Q: A glutamate sits on a strand of the target, a DUF4783 domain-containing protein from Bacteroidaceae, at a site rich in arginines. How does this nanobody meet it?

Target: MKKQVLFWLFCLWTGVAALMAQEIPAEVLTAFQKGSSKGLTRYMGDKVELVILSKTTHADKEMASDILTDFFAKNKVSRFDVRHQGKRNESGFLVGTMQTGRGTYRVNCFLRKVNSNYIIHQIRIDKTNE

Starting nanobody: EVQLVESGGGLVQPGGSLRLSCAASGFTFFNYNMSWVRQAPGKGLEWVATILSLGSFSDYVDSVKGRFTISRDNAKKSLYLQMNSLRAEDTAVYYCARVGGGFLDFDYRGQGTLVTVSS

A model of the two together, with the target as the first chain:
């Protein structure tokens, strides 16, 4: 009973810490895993930088949705592995490897923390040899 | 070949200002995020600031926030650092760096330009 009470308090503490730690939203990770343009655009502001296969576009939400939908339609995601993620001051970043039917890509996602929310400011997708 | 050439360093009194420049060549400048990093005497590299490919967002280390401004001119393939309210602890060699595969992953840097803040 005493050990179980300590276990519940530890779980509550870790649970509260996890709720208060507003790092990179898990939904952004899931959106890359599923190839979901909607999952990404819900985290965008008025404009976003897209650097897709060396093509740089400063897109609004609608244009970003079109570009990402086209990319994911042509590159069906089978796996997305997070290699690095973190926070520095008011920015967040995510680096991952995306495996698709047309090859493997490196994904970089830059976010800005505004109050308690993250806004995607850049998505970069580059082809990789591995 | 990728080249980054810094300039604008020098000797300045505390509270003074300097503007650093970096001329970039050998790559498609507007496809890359760019950073300033610095190295104080006897210390390791410290990240100072980063600006996204099209200049839509910038971020800074806390110690320079409000005093330094990173900017870029993609037409001129140039990166800048406006440094105001300089302090002795800002004394360092400042490097222009191209961001590679991750946020703090710099694949190229220039030769550096020395900034000395002293009475």
């Amino acid at each position: 009973m005493k050990k179980q009470v300590l276990f519940w308090l530890f779980c509550l503490w870790t649970g509260v810490a996890a709720l208060m730690a507003q790092e990179i939203p898990a939904e952004v990770l899931t959106a890359f895993q599923k190839g979901s343009s909607k999952g990404l655009t819900r985290y965008m502001g008025d404009k976003v930088e897209l650097v897709i296969l060396s093509k740089t576009t400063h897109a609004d939400k609608e244009m970003a949705s079109d570009i990402l939908t086209d990319f994911f339609a042509k590159n069906k995601v089978s796996r997305f592995d997070v290699r690095h993620q973190g926070k520095r001051n008011e920015s967040g970043f995510l680096v991952g490897t995306m495996q698709t039917g047309r090859g493997t890509y490196r994904v970089n996602c830059f976010l800005r923390k505004v109050n308690s929310n993250y806004i995607i400011h850049q998505i970069r997708i580059d082809k990789t040899n591995e | 070949e990728v080249q980054l050439v810094e300039s604008g360093g020098g000797l300045v009194q505390p509270g003074g200002s300097l503007r650093l420049s970096c001329a970039a060549s050998g790559f498609t400048f507007f496809n890359y995020n760019m950073s300033w990093v610095r190295q104080a005497p006897g210390k390791g590299l410290e990240w100072v600031a980063t600006i996204l490919s099209l200049g839509s967002f910038s971020d800074y280390v806390d110690s320079v926030k409000g005093r330094f401004t990173i900017s870029r001119d993609n037409a001129k393939k140039s990166l800048y650092l406006q440094m105001n309210s300089l302090r002795a602890e800002d004394t360092a060699v400042y490097y222009c760096a191209r961001v590679g595969g991750g946020f703090l992953d710099f694949d190229y840097r220039g030769q550096g330009t020395l900034v000395t803040v002293s009475s």

A: The nanobody's CDR2 cups that glutamate, E49, with backbone hydrogen bonds from residues 53 to 56, numbering sequentially along each chain. Its L52 and F103 rest against the target's F110. All structures and outcomes here are computed predictions, not laboratory measurements.

Q: Call the best design so far the parent. What does L52F do to it?

A: The variant comes out far behind in the prediction. The ring keeps leucine's contacts with the target's F110, H121 and Q122 and adds E49, but the binder's D59 loses its hydrogen bonds to the target backbone. The extra bulk may shift CDR2.

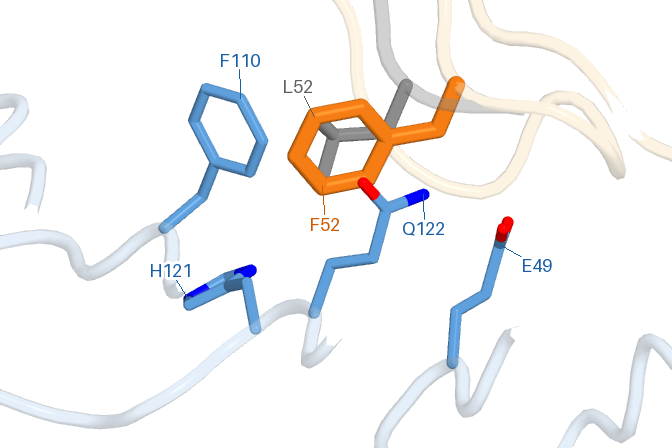
L52F, with the old side chain gray, the new one orange, and target residues E49, F110, H121 and Q122 blue. In every panel, a dashed line is a polar contact in that particular model; the discussion ignores those that don't recur across predictions.

Q: And F57Y, also in CDR2?

A: Predicted affinity is about level, so the parent stays. Tyrosine keeps the target's R112 and H121, reaches F110 and hydrogen-bonds to S91. The binder's D59 loses its bond to that serine's backbone, perhaps cancelling the gain.

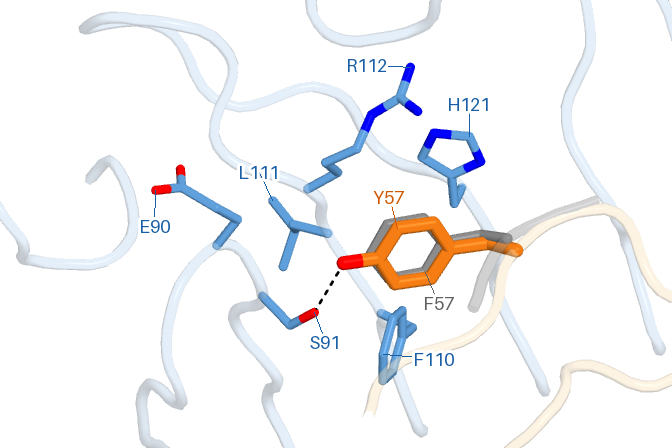
F57Y beside target residues S91, F110, R112 and H121.

Q: What about D59G?

A: It is strongly disfavored by the calculation. Aspartate hydrogen-bonds to the target's E90 backbone and S91, despite E90's like charge. With glycine the nanobody cannot be placed reliably, suggesting that this CDR2 side chain helps anchor it.

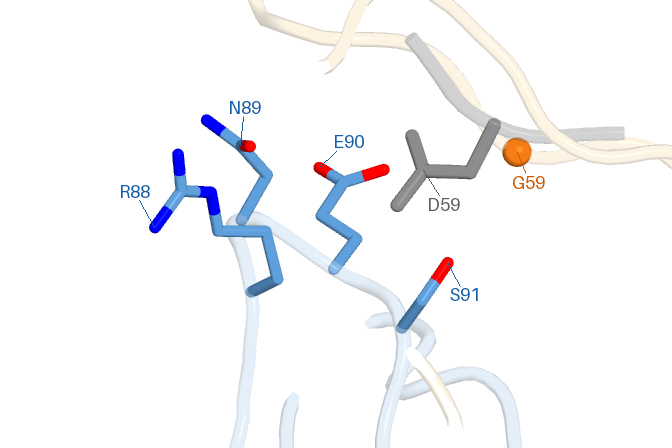
D59G near target residues R88, N89, E90 and S91.

Q: How does F30L+S53N fare?

A: It is far inferior by the score. In the parent, CDR1's F30 lies on the target's T56, while S53 hydrogen-bonds to the target's E49 and Q122. The variant has no dependable bound arrangement, and neither change can be blamed alone.

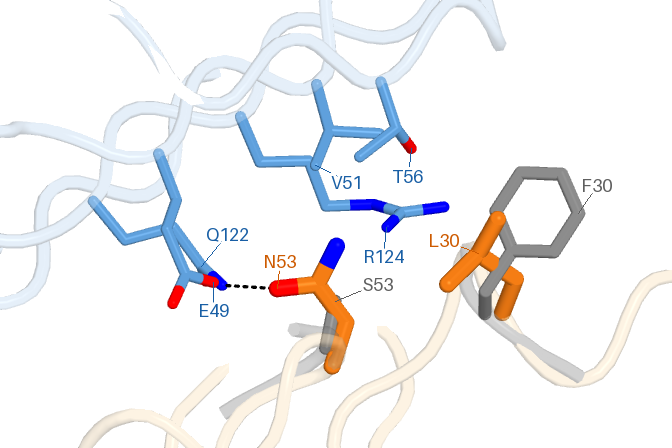
F30L+S53N with target residues E49, T56 and Q122.

Q: What happens with G100Y in CDR3?

A: The modelled interface improves, making this the parent. Glycine has no steady partner, whereas tyrosine lies against the target's R106 and hydrogen-bonds to it through the backbone. Aromatic rings suit arginine's flat charged group, which may explain the gain. The binder's Y32 also meets the target's R124.

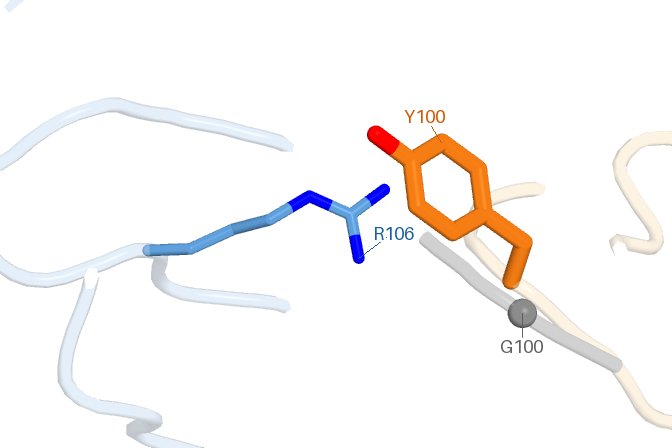
G100Y beside target residue R106.

Q: And L52H+Y100K?

A: Predicted affinity is much lower, with no trustworthy placement. Histidine brings polarity where leucine meets the target's F110, and lysine puts a positive charge where tyrosine meets its R106. Either could be responsible.

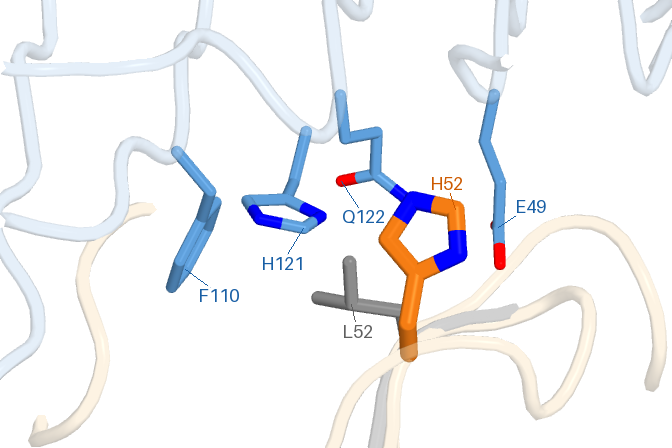
L52H, laid onto the parent's pose, with target residues E49, F110, H121 and Q122.

Q: What does L52R do alone?

A: It falls far behind in the prediction, and how it would sit is uncertain. With phenylalanine and histidine considered too, the spot beside the target's F110 and H121 seems to prefer a compact hydrophobic residue.

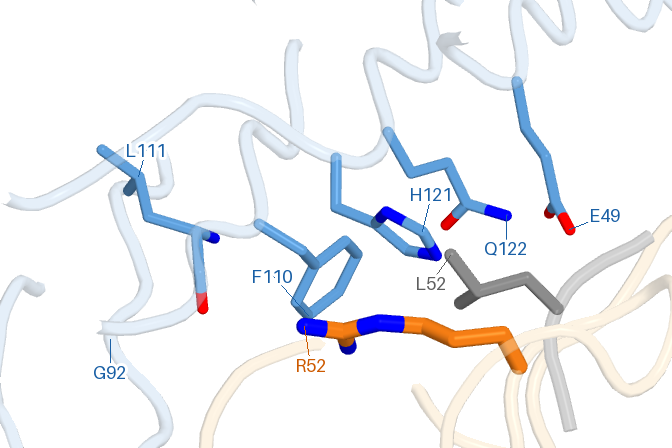
L52R among target residues E49, F110, H121 and Q122.

Q: How about N33R+F57N?

A: The calculation heavily disfavors it and settles on no clear complex. The binder's N33 hydrogen-bonds to the target's Q122, and F57 covers the target's R112 and H121. Arginine may crowd the first contact, or asparagine may be too small for the second.

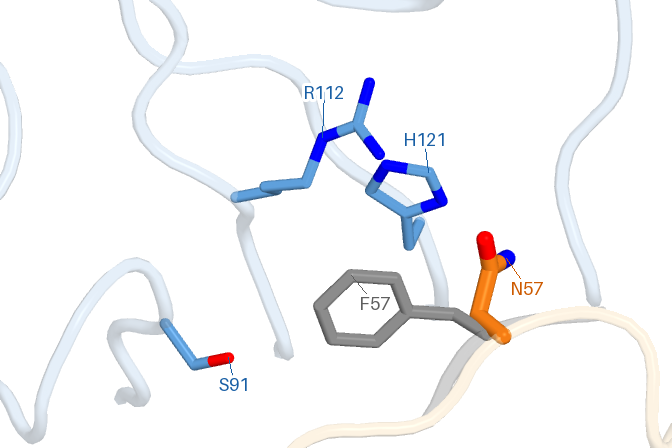
F57N, laid onto the parent's pose, with target residues S91, R112 and H121.

Q: What comes of D59Y+L104D?

A: Predicted affinity is higher, and both changes carry forward. Y59 trades aspartate's hydrogen bond with the target's S91 for one with H121, and spreads over S91, F110 and R112. In CDR3, D104 turns leucine's simple contact with the target's R88 into a salt bridge. Both look useful, but their shares cannot be separated.

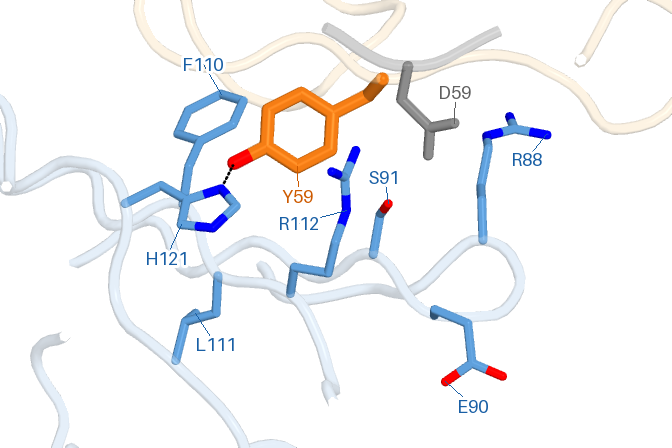
D59Y with target residues S91, F110, R112 and H121.

Q: And F103N in CDR3?

A: The modelled interface deteriorates. Phenylalanine spans the target's R88, S91, G92, F93 and F110, while asparagine offers only a hydrogen bond to S91. That probably fails to repay the lost cover on this partly aromatic patch.

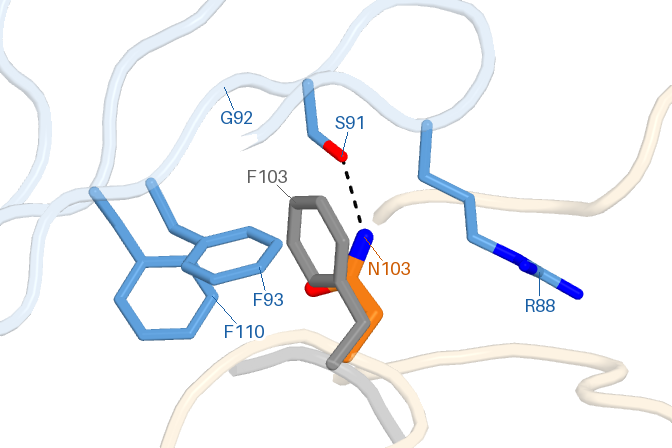
F103N facing target residues R88, S91, F93 and F110.

Q: What about S53A+F103Q?

A: This pair comes out ahead in the prediction and becomes the parent. Glutamine, longer than asparagine, bonds to the target's S91 while still reaching R88 and F110. Alanine gives up the bond to the target's Q122 but keeps its backbone bond to E49. The binder's G101 now bonds to the target's N108, as Y100 loses its backbone bonds. Neither change earns the credit alone.

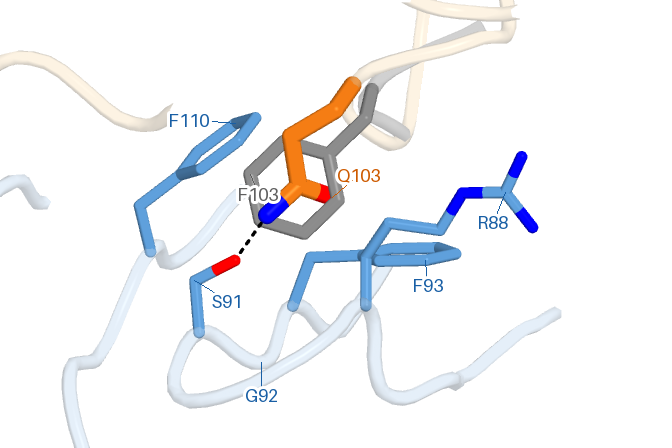
F103Q facing target residues R88, S91, F93 and F110.

Q: How does G101W do?

A: Predicted affinity is far lower. Tryptophan touches the target's V95, R106 and N108, but glycine's backbone bond to N108 disappears. The binder's Y100 also leaves the target's R106, and D104 loses its salt bridge, so the large ring probably displaces CDR3.

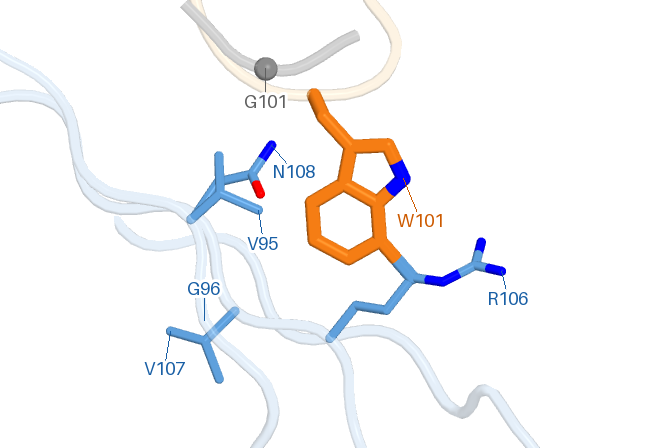
G101W against target residues V95, R106 and N108.

Q: And F30S+G102K?

A: It is inferior by the score. Position 30 only grazes the target's T56 either way. Lysine rests on the target's F93, which glycine merely brushes, but its charge may be unwelcome on this arginine-rich face. The contacts give no clear cause.

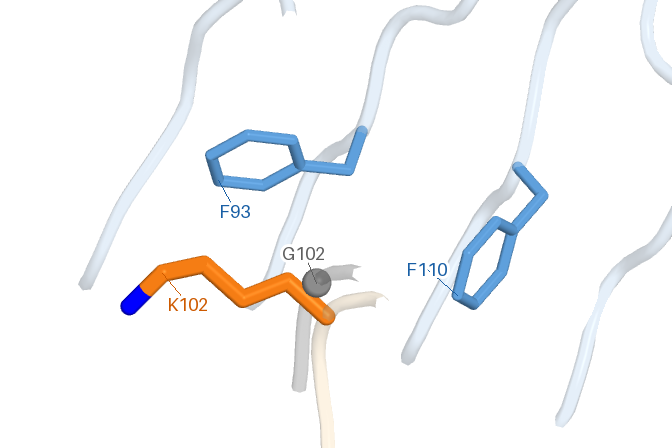
G102K near target residues F93 and F110.

Q: What does Y59N+Y100D give?

A: The calculation disfavors it. N59 hydrogen-bonds to the target's R88 backbone and S91 but abandons H121. D100 forms a salt bridge with the target's R106, while neighbouring G101 loses its backbone bond. The new polar links apparently do not make up for two aromatic rings.

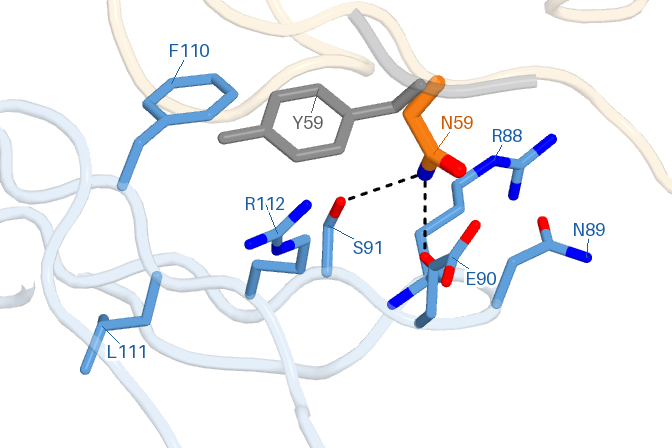
Y59N with target residues R88, S91 and F110.

Q: How about Y59V+Q103N?

A: The variant comes out behind in the prediction. Valine loses the target's H121 and scarcely reaches S91. Asparagine keeps the target's F110 but drops R88 and S91, and the binder's D104 salt bridge goes too. Both replacements may simply be too short.

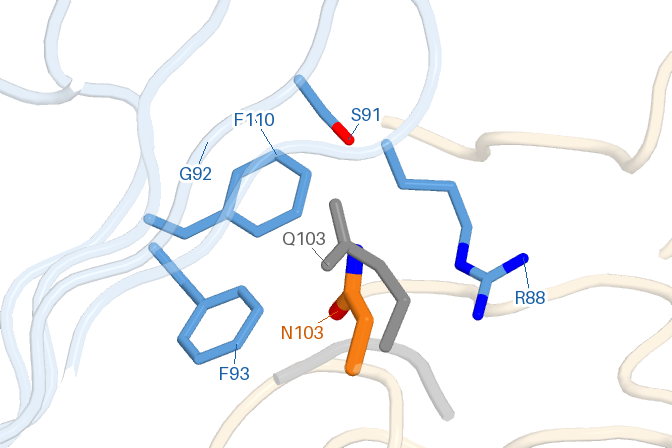
Q103N with target residues R88, S91 and F110.

Q: And G102R by itself?

A: Predicted affinity is lower. Arginine makes fuller contact with the target's F93, but the binder's G101 loses its bond to the target's N108. Added bulk, positive charge or lost glycine flexibility could each contribute.

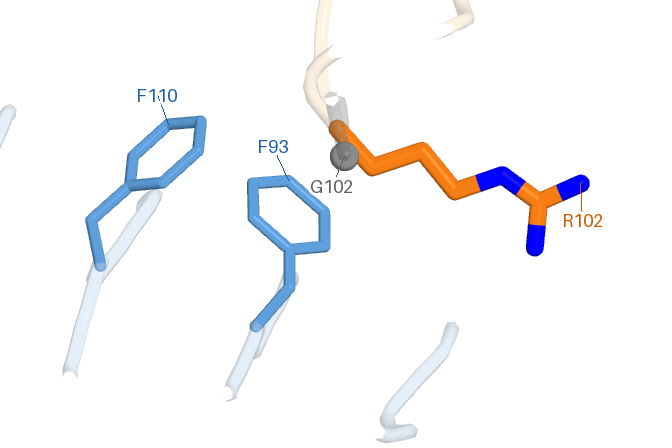
G102R beside target residues F93 and F110.

Q: What happens with G102F+Q103F?

A: The modelled interface deteriorates. F102 covers the target's R88, F93 and F110, and F103 touches the target's S91 and F110 without glutamine's hydrogen bond. Yet the binder's L52, F57 and G101 each lose a contact, suggesting that the two rings fit at their neighbours' expense.

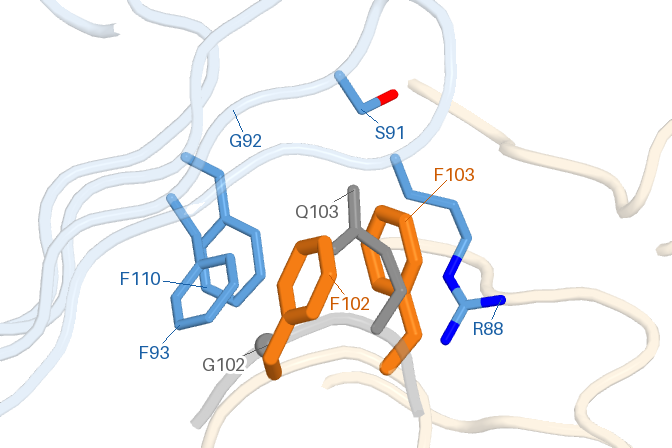
G102F+Q103F over target residues R88, S91, F93 and F110.

Q: And N31W+N33Q in CDR1?

A: It is far inferior by the score. Tryptophan exchanges a hydrogen bond to the target's T56 for contact with its V51 and S54, while glutamine retains the bond to Q122. Farther away, the binder's D62 loses the target's N89, so the larger side chains may tilt the nanobody.

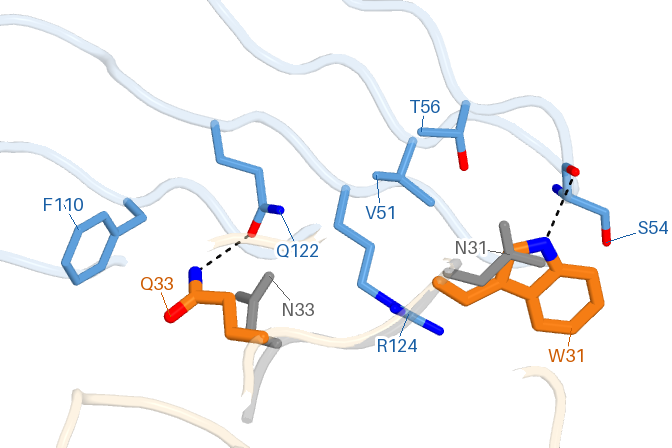
N31W+N33Q with target residues V51, S54, T56 and Q122.

Q: Which design is best overall?

A: The one carrying S53A+D59Y+G100Y+F103Q+L104D. Its predicted affinity is far higher than the starting design's, and its interface is modelled with confidence.

Final nanobody: EVQLVESGGGLVQPGGSLRLSCAASGFTFFNYNMSWVRQAPGKGLEWVATILALGSFSYYVDSVKGRFTISRDNAKKSLYLQMNSLRAEDTAVYYCARVYGGQDDFDYRGQGTLVTVSS

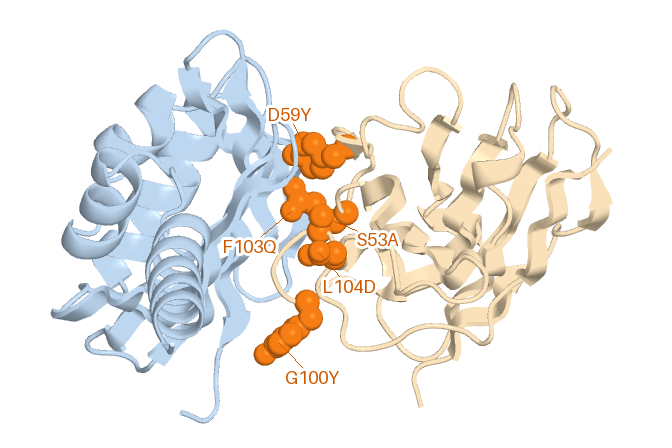
The final complex, target pale blue and binder pale orange, with side chains that differ from the start as orange spheres.

Q: What does this target want from a binder?

A: The predictions favor a CDR2 backbone wrapped around the target's E49, with a small residue at binder position 53, leucine at 52, and aromatic rings at 57 and 59 against the target's H121. In CDR3 they favor tyrosine at 100 on the target's R106, a side chain at 103 long enough to span the target's R88 and F110, and aspartate at 104 paired with that same R88. The preferences at 53, 59 and 104 rest largely on paired changes.

They disfavor bulkier or charged residues at binder position 52, enlarging the CDR1 asparagines 31 and 33 together, and large side chains in place of glycines 101 and 102, where new contacts tend to cost existing ones.